Mutating a minibinder against 4-hydroxybenzoyl-CoA thioesterase

The starting design is an 86-residue minibinder that lays one strand and one helix against its target, a 4-hydroxybenzoyl-CoA thioesterase from Thermodesulfobacteriota.

Target sequence: MEQKKYLRVRYVETDAQGIVHHATYPVWFEEGRSDFLRKIEMPYSQWEQCGYFASVVDLSIRYVKPAYYEDELQIITILERYNKRFVEFKYKVFNEEENLLAHGHTKHLIVDTDGQPYVMNDTFFQQLKSKVSEQ

Starting binder sequence: GRVRRRFRQEGADIEVTIDYDRRGNITPIAIQVISDGRDARGRKGPAPRLTFYFPVRDDEDAQRNPDRFVRVDVRQMLDFVRRYLQ

The predicted pose of the binder on its target:
């Protein structure tokens, strides 16, 4: 399942040559995850209310081409794999010309409020499965 | 082919990996930043794995001087990692 988010590159996100800082992409990935969860009607705030928190344990990014100030980008966020203990997302970043600029992957361990590994209960997990399959 | 070079910078272990296609062309450099699992205040947490792959132009120079071909602000990347651990 995938979700699309559009954004425009801001001045603050770029260097003196107008090229997007590489550290900006993880922020865009997080915006993509937040948007994804919101669109399936399970925003991250609902996870928090149920006592579930996500800890990033793996992040990978492959940079292909630069993004520039004022570019209009499409961030594609894909729920790749999940179970009661972890969630994995994949990401693709395209410009207006549909050129692939970057792609990446994150893995998130579910943790409790103390940061300890935690397991989604059956009810919450079935809700997640149901919302992901509603297409 | 694969060439791997490791060094330490700003309290992180950095590994640069260069993969060659069968024609000897470079693609892509991977920088693996391995945090020590501590936040900015020295508190332990899960130690995330971070992997970044950057394109390079010159294979032989990249092998000799891998840190010169990475235009990544290592400090900014480490600060990002620390925010996500909290």
């Amino acid at each position: 399942m995938e979700q699309k988010k559009y954004l425009r590159v801001r001045y603050v996100e770029t260097d003196a040559q107008g090229i997007v800082h590489h550290a900006t992409y993880p922020v865009w990935f997080e915006e993509g995850r937040s948007d994804f969860l919101r669109k399936i009607e399970m925003p991250y705030s609902q996870w928090e209310q149920c006592g579930y928190f996500a800890s990033v344990v793996d992040l990978s990014i492959r940079y292909v081409k630069p993004a520039y100030y004022e570019d209009e980008l499409q961030i594609i966020t894909i729920l790749e794999r999940y179970n009661k203990r972890f969630v994995e997302f994949k990401y693709k970043v395209f410009n207006e010309e549909e050129n692939l600029l970057a792609h990446g992957h994150t893995k998130h361990l579910i943790v409790d409020t103390d940061g300890q590994p935690y397991v989604m209960n059956d009810t919450f997990f079935q809700q997640l499965k149901s919302k992901v399959s509603e297409q | 082919g694969r060439v791997r070079r490791r060094f330490r910078q700003e309290g992180a272990d950095i590994e640069v990996t260069i993969d060659y296609d069968r024609r000897g062309n470079i693609t892509p450099i991977a920088i693996q930043v391995i945090s020590d699992g501590r936040d900015a205040r020295g508190r332990k947490g899960p130690a995330p794995r971070l992997t970044f792959y950057f394109p390079v132009r010159d294979d032989e120079d990249a092998q000799r001087n891998p840190d010169r071909f990475v235009r990544v602000d290592v400090r900014q990347m480490l600060d990002f990692v620390r925010r996500y651990l909290q």

The binder's fourth strand pairs with a target strand, with R49, T51 and Y53 making backbone hydrogen bonds to target V57, L59, I61 and Y63. Alternating with them, L50, F52 and F54 pack their side chains against the target. The binder's second helix rests on target H22, A23, P26 and V56. Below, target residues are always marked as such, and all others belong to the binder.

Every structure and binding outcome here is a computed prediction, untested by experiment. Each candidate mutates the baseline, meaning the best design so far, and is compared with it.

1. The A47→I + P55→I variant is predicted to bind the target worse. In the baseline, loop residue A47 grazes target V57, and P55, at the end of the pairing strand, rests on target Y63. The candidate cannot be placed reliably, so contacts cannot explain the loss. The starting design remains the baseline.

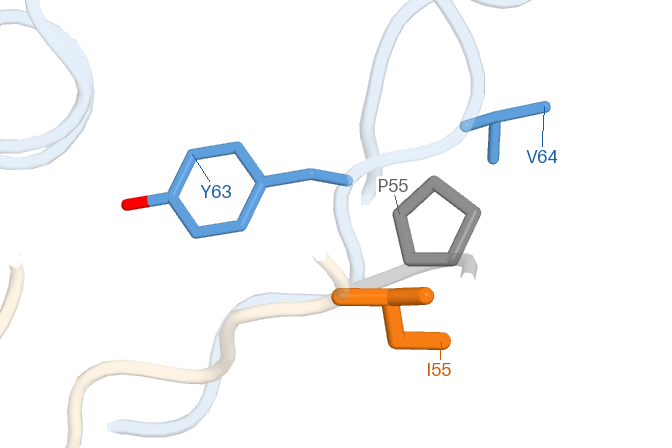
P55→I is laid onto the earlier design's pose near target Y63 and V64, with the old side chain gray, the new one orange and target residues blue. Dashes in these pictures mark polar contacts in a single prediction; a bond that most other predictions lack is treated as absent in the text.

2. P55→N + D61→R is expected to make a far tighter binder. N55 forms a backbone hydrogen bond with target Y63, bonds to the backbone of target V64 and packs against that residue. Proline lacks a backbone NH, so replacing it plausibly extends the strand pairing. In the first helix, R61 brushes target Q17 where D61 had no steady contact, and elsewhere D73 gains a hydrogen bond to target H22. The two mutations cannot be credited separately, and both enter the baseline.

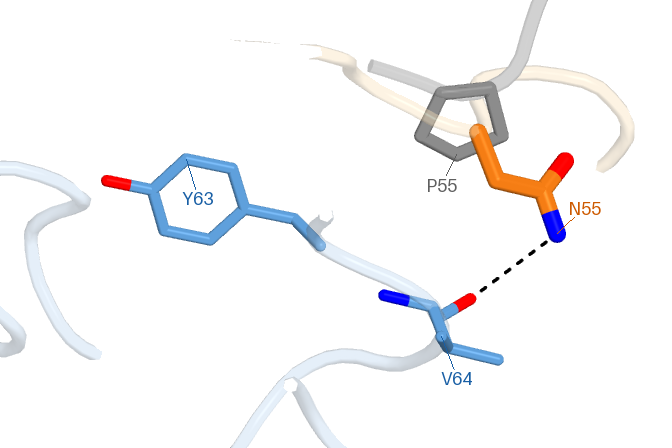
P55→N is shown beside target Y63 and V64.

3. The F52→I + F80→L variant is modelled as much weaker than the baseline. F52 on the strand had packed against target I61 and Y63, and F80 on the second helix against target P26 and V27. No dependable pose emerges. Removing both rings at once may leave too little hydrophobic packing, and the pair is dropped.

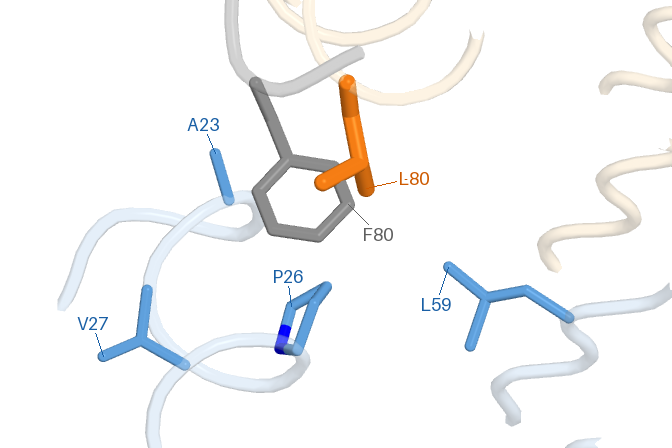
F80→L is shown among target A23, P26, V27 and L59.

4. Predicted binding with T51→R holds. Arginine keeps this strand position's backbone bonds to target L59 and I61 and its contact with target S60, and adds a salt bridge to target D58. The cost of desolvating and ordering a long charged side chain may cancel that benefit. T51 stays.

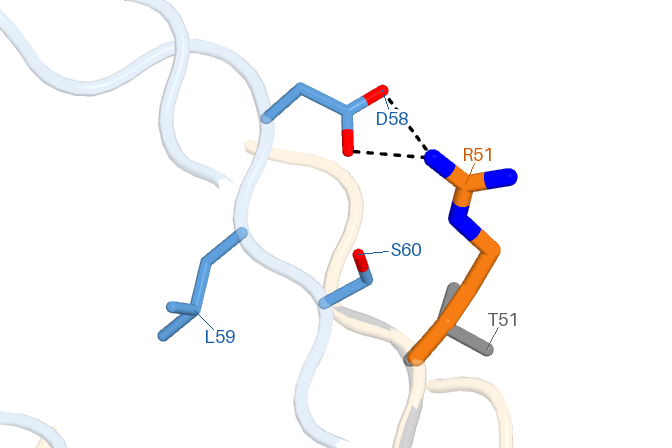
T51→R appears with target D58, L59 and S60.

5. G45→R + F54→I gives a predicted affinity gain. Loop residue G45 had no steady contact, whereas R45 just reaches target S55. On the strand, I54 sits against target H22 and Y63, as the phenylalanine did. These small differences do not reveal which mutation helps. Both are carried forward.

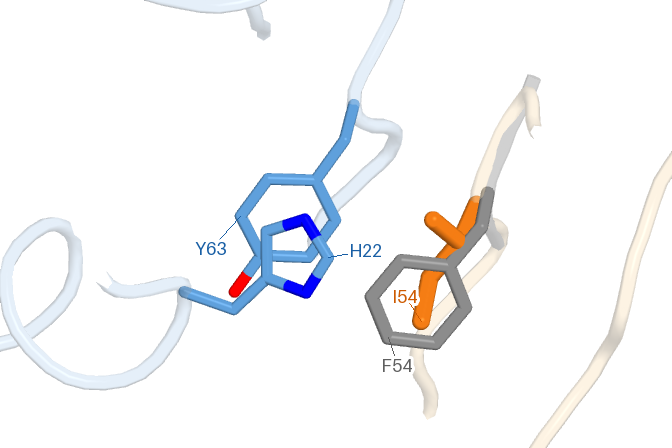
F54→I is drawn with target H22 and Y63.

6. With F52→I + I54→T, the design is predicted to bind far worse. These two strand residues had together covered target H22, I61 and Y63, and the candidate has no trustworthy placement. Shrinking one while making its neighbour polar probably erodes a shared hydrophobic patch. The baseline is unchanged.

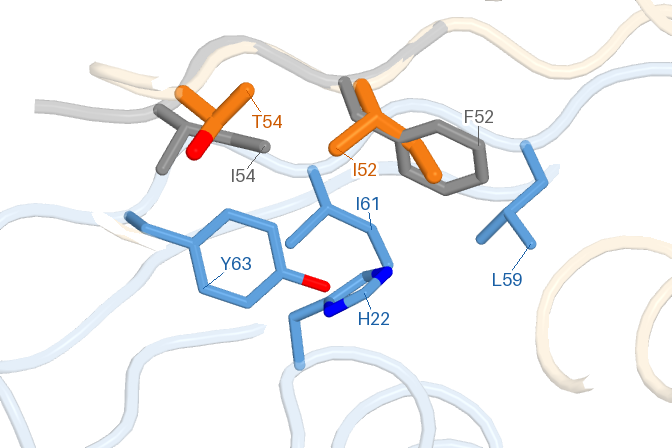
F52→I + I54→T is shown with target H22, L59, I61 and Y63.

7. T51→L + Y53→I is expected to make a far looser binder. Besides pairing through the backbone, T51 had leaned on target S60 and Y53 on target R62. The new pose is uncertain, but purely aliphatic side chains may suit this polar face of the target strand poorly. Neither mutation is kept.

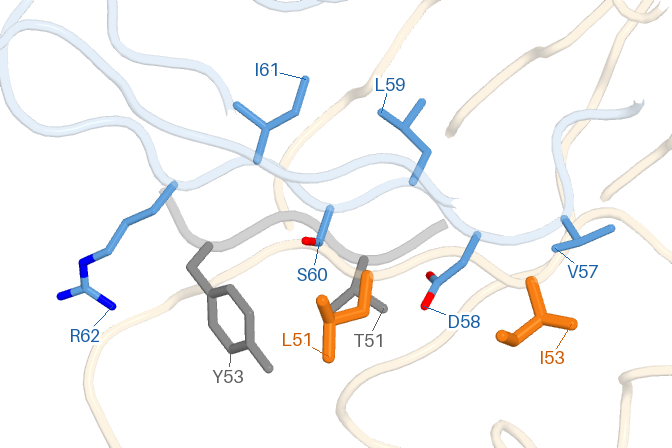
T51→L + Y53→I is drawn along target residues V57 to R62.

8. The L50→V variant is computed to be weaker than the baseline. Both side chains pack from the strand onto target L59. Valine is shorter by a carbon and presumably fills the space less well, so retaining a contact need not preserve its quality. L50 stays.

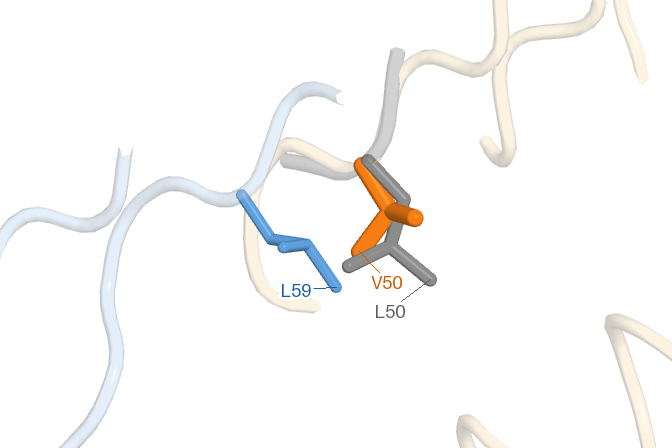
L50→V appears beside target L59.

9. Modelled binding with R61→K is about the same. In the current baseline, R61 reaches from the first helix to form a salt bridge with target D15, while lysine only skims target Q17. That particular bridge seems dispensable, at least while the positive charge remains. The baseline keeps R61.

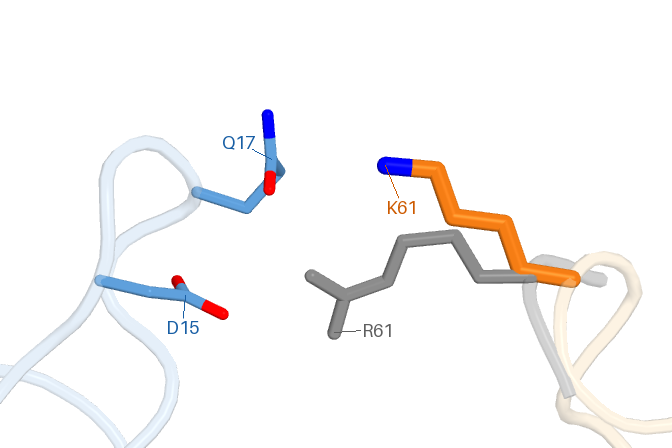
R61→K is shown with target D15 and Q17.

10. I54→T + F80→G brings a large loss in predicted affinity. T54 still meets target H22 but loses target Y63, and G80 gives up the ring's packing against target P26 and V27. N55 also loses its backbone bond to target Y63 and its packing on target V64. Stripping hydrophobic bulk seems to loosen the end of the strand, and glycine may also destabilize the helix. Both mutations are discarded.

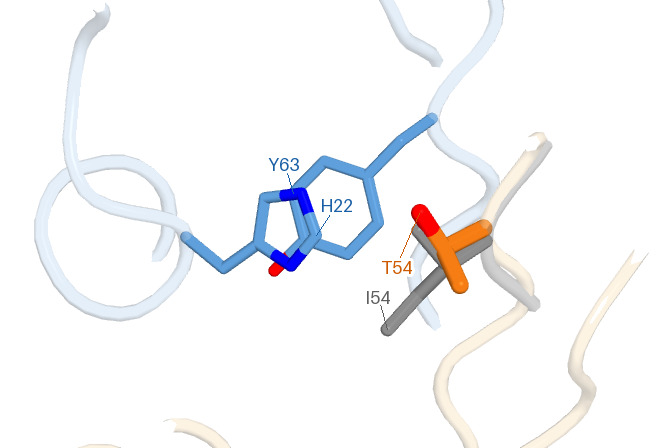
I54→T is drawn beside target H22 and Y63.

11. The P28→E variant is predicted to bind the target better. P28, in the third strand, had no lasting contact, while glutamate forms a salt bridge with target R62. P48 also gains packing on target V56, and R61 a hydrogen bond to target Q17. Charge pairing is the likely reason, though removing a proline from a strand may help too. E28 joins the baseline.

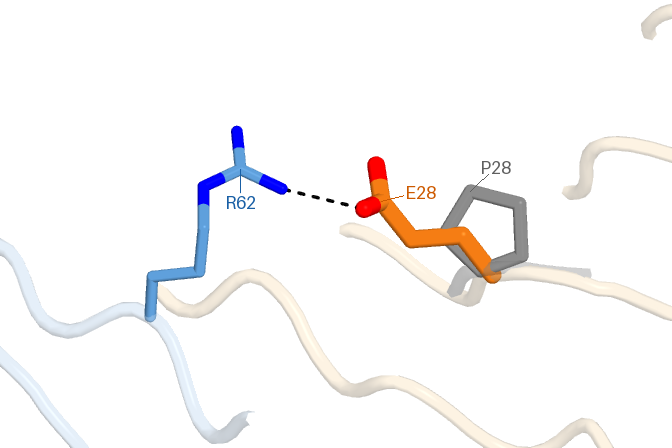
P28→E appears with target R62.

12. R49→H + Y53→Q is expected to loosen binding. Both strand positions keep their backbone bonds, and Q53 stays against target R62 and even adds a hydrogen bond to it. Elsewhere, hydrogen bonds from R61 to target Q17 and from Q76 to target H21 disappear. Losing the tyrosine's broad ring or the arginine's charge may outweigh the new bond. The pair is set aside.

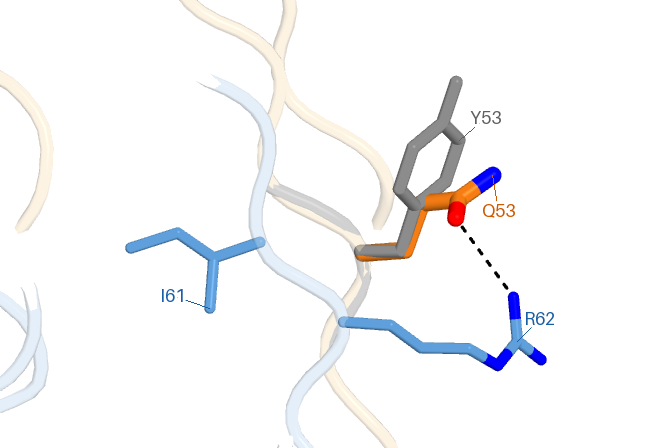
Y53→Q is shown with target I61 and R62.

13. The N55→I variant is modelled as far weaker than the baseline. Isoleucine keeps the backbone bond to target Y63 but loses both the hydrogen bond and the packing with target V64, and Q76 loses its bond to target H21. This single mutation suggests that the strand's end needs more than a free backbone NH, and that asparagine's polar side chain matters. N55 stays.

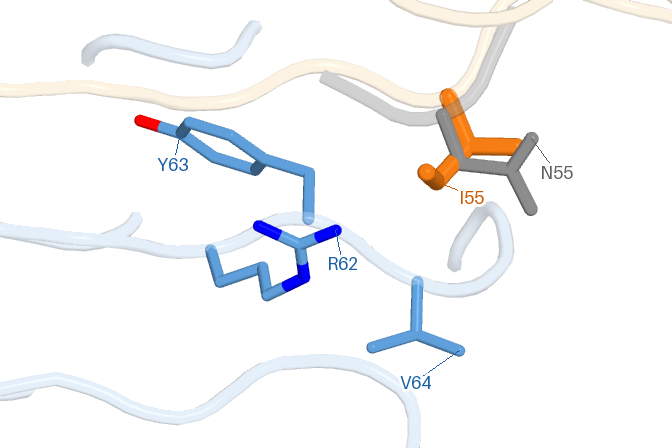
N55→I is drawn with target R62, Y63 and V64.

14. Predicted binding with I54→V + L85→R worsens. V54 still touches target H22 and Y63, with less bulk. Near the end of the second helix, L85 had grazed target V56, and R85 makes only glancing contact with target A54, S55 and V56. Q76 again loses its bond to target H21. Thinner packing or the added charge could be responsible, and neither mutation is kept.

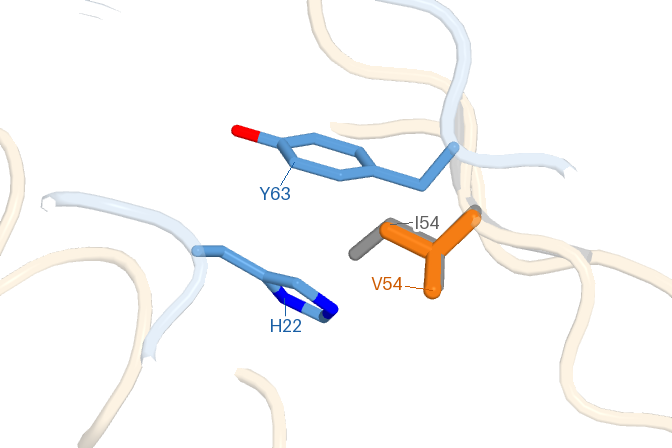
I54→V appears beside target H22 and Y63.

15. F52→I + D73→E leaves predicted affinity about level. I52 keeps target Y63 but loses target I61, while E73 on the second helix bonds to and packs against target H22 as aspartate did. P48, M77 and F80 also shed some packing. Isoleucine is thus tolerated at 52 in this setting, which suggests that the partner mutations mattered in candidates 3 and 6. The baseline is unchanged.

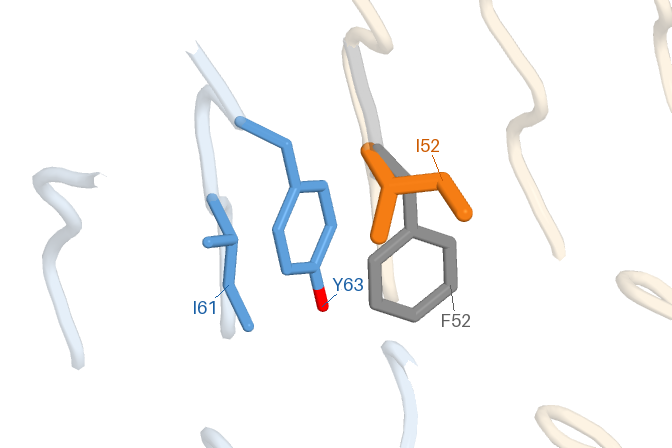
F52→I is shown with target I61 and Y63.

16. With V72→R + F80→L, both in the second helix, the design is predicted to bind better. V72 had no steady contact, and R72 lightly touches the acidic target D15. L80 keeps target P26 and trades target V27 for target A23. R45 now bonds to the backbone of target D114, P46 meets target L109 and F52 meets target H22, while P48 and M77 lose packing. The binder appears to resettle, and neither mutation can take sole credit. Both are carried forward.

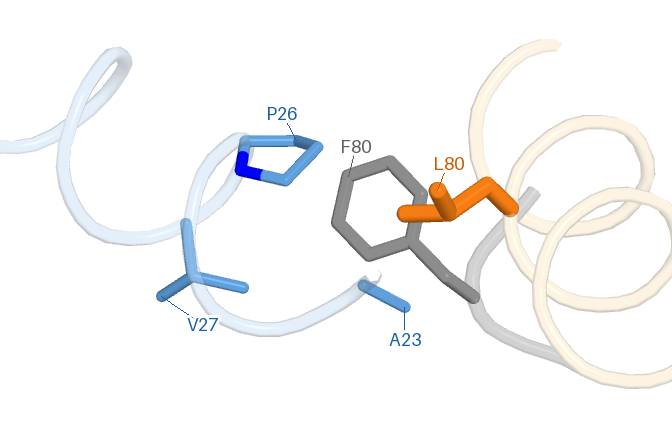
F80→L is drawn with target A23, P26 and V27.

17. I54→F is expected to make the binder neither tighter nor looser. The restored ring lies against target H22 and Y63, just as isoleucine does. F52 shifts from target H22 to target L59, and T51 and R61 lose some packing. Either large hydrophobic residue seems to serve, hinting that G45→R contributed in candidate 5, although the surroundings have since changed. I54 stays.

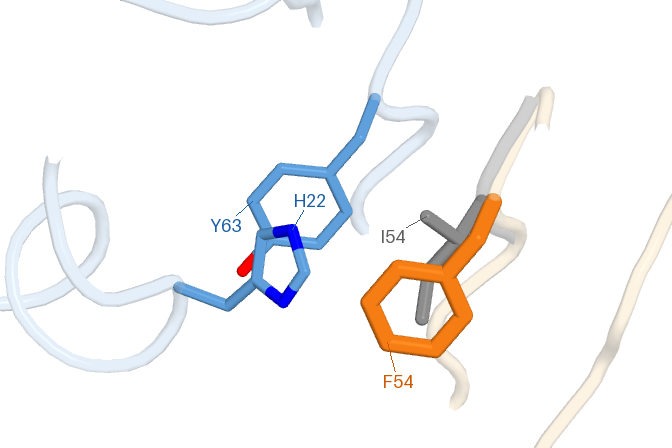
I54→F appears with target H22 and Y63.

18. The L80→V variant is computed to be weaker than the baseline. Valine touches target A23 but no longer reaches target P26. Q76 loses its hold on target A23 and F52 on target H22, despite new packing by P48 and M77. A short, beta-branched residue probably suits both this gap and the helix less well. L80 stays.

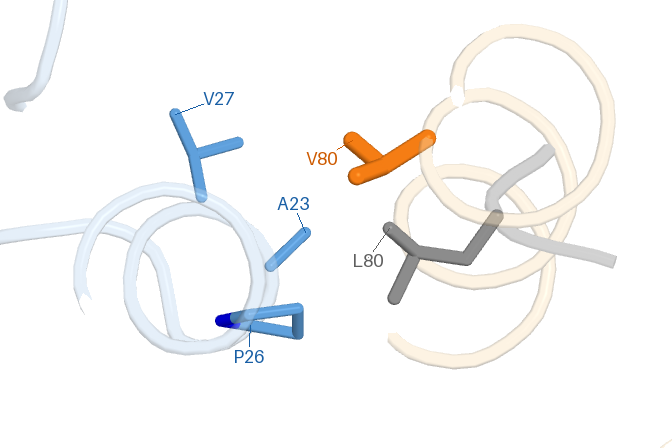
L80→V is shown with target A23, P26 and V27.

The best design overall is candidate 16, which is predicted to bind far better than the start and has a confidently modelled interface. It carries P28→E + G45→R + F54→I + P55→N + D61→R + V72→R + F80→L.

Final binder sequence: GRVRRRFRQEGADIEVTIDYDRRGNITEIAIQVISDGRDARGRKRPAPRLTFYINVRDDERAQRNPDRFVRRDVRQMLDLVRRYLQ

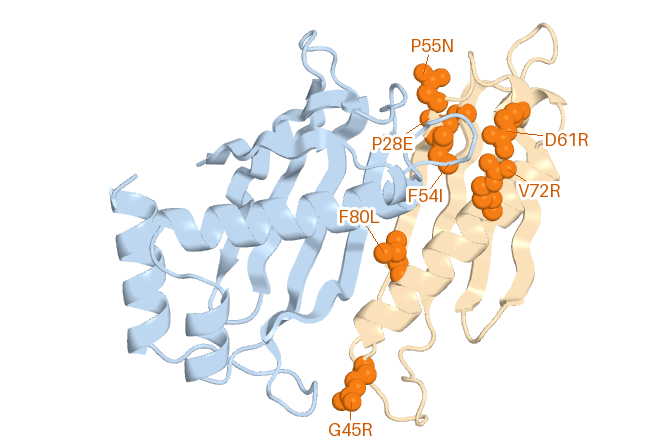
The whole final complex is shown with the target pale blue, the binder pale orange and side chains that differ from the start as orange spheres.

Against this target, the predictions favor a binder strand, here residues 49 to 55, paired with target V57 through Y63 and ending in an asparagine that engages target V64. One face of that strand should be hydrophobic and well filled, with leucine at 50, isoleucine or phenylalanine at 54, and phenylalanine as the safer choice at 52. On the more polar face, threonine or arginine serves at 51, while Y53 and an acidic residue at 28 both meet target R62.

The second helix supplies the other main contact, with D73 and Q76 hydrogen bonding around target H21 to A23 and a sizeable hydrophobic residue at 80 reaching target P26. Arginines at 45, 61 and 72 each arrived in a favorable pair, so their individual value is less certain. The predictions disfavor valine at 50 or 80, isoleucine at 55, and combinations that shrink residue 54 below isoleucine or replace Y53. An added salt bridge or hydrogen bond does not by itself ensure better predicted binding, so each should be weighed against what changes around it.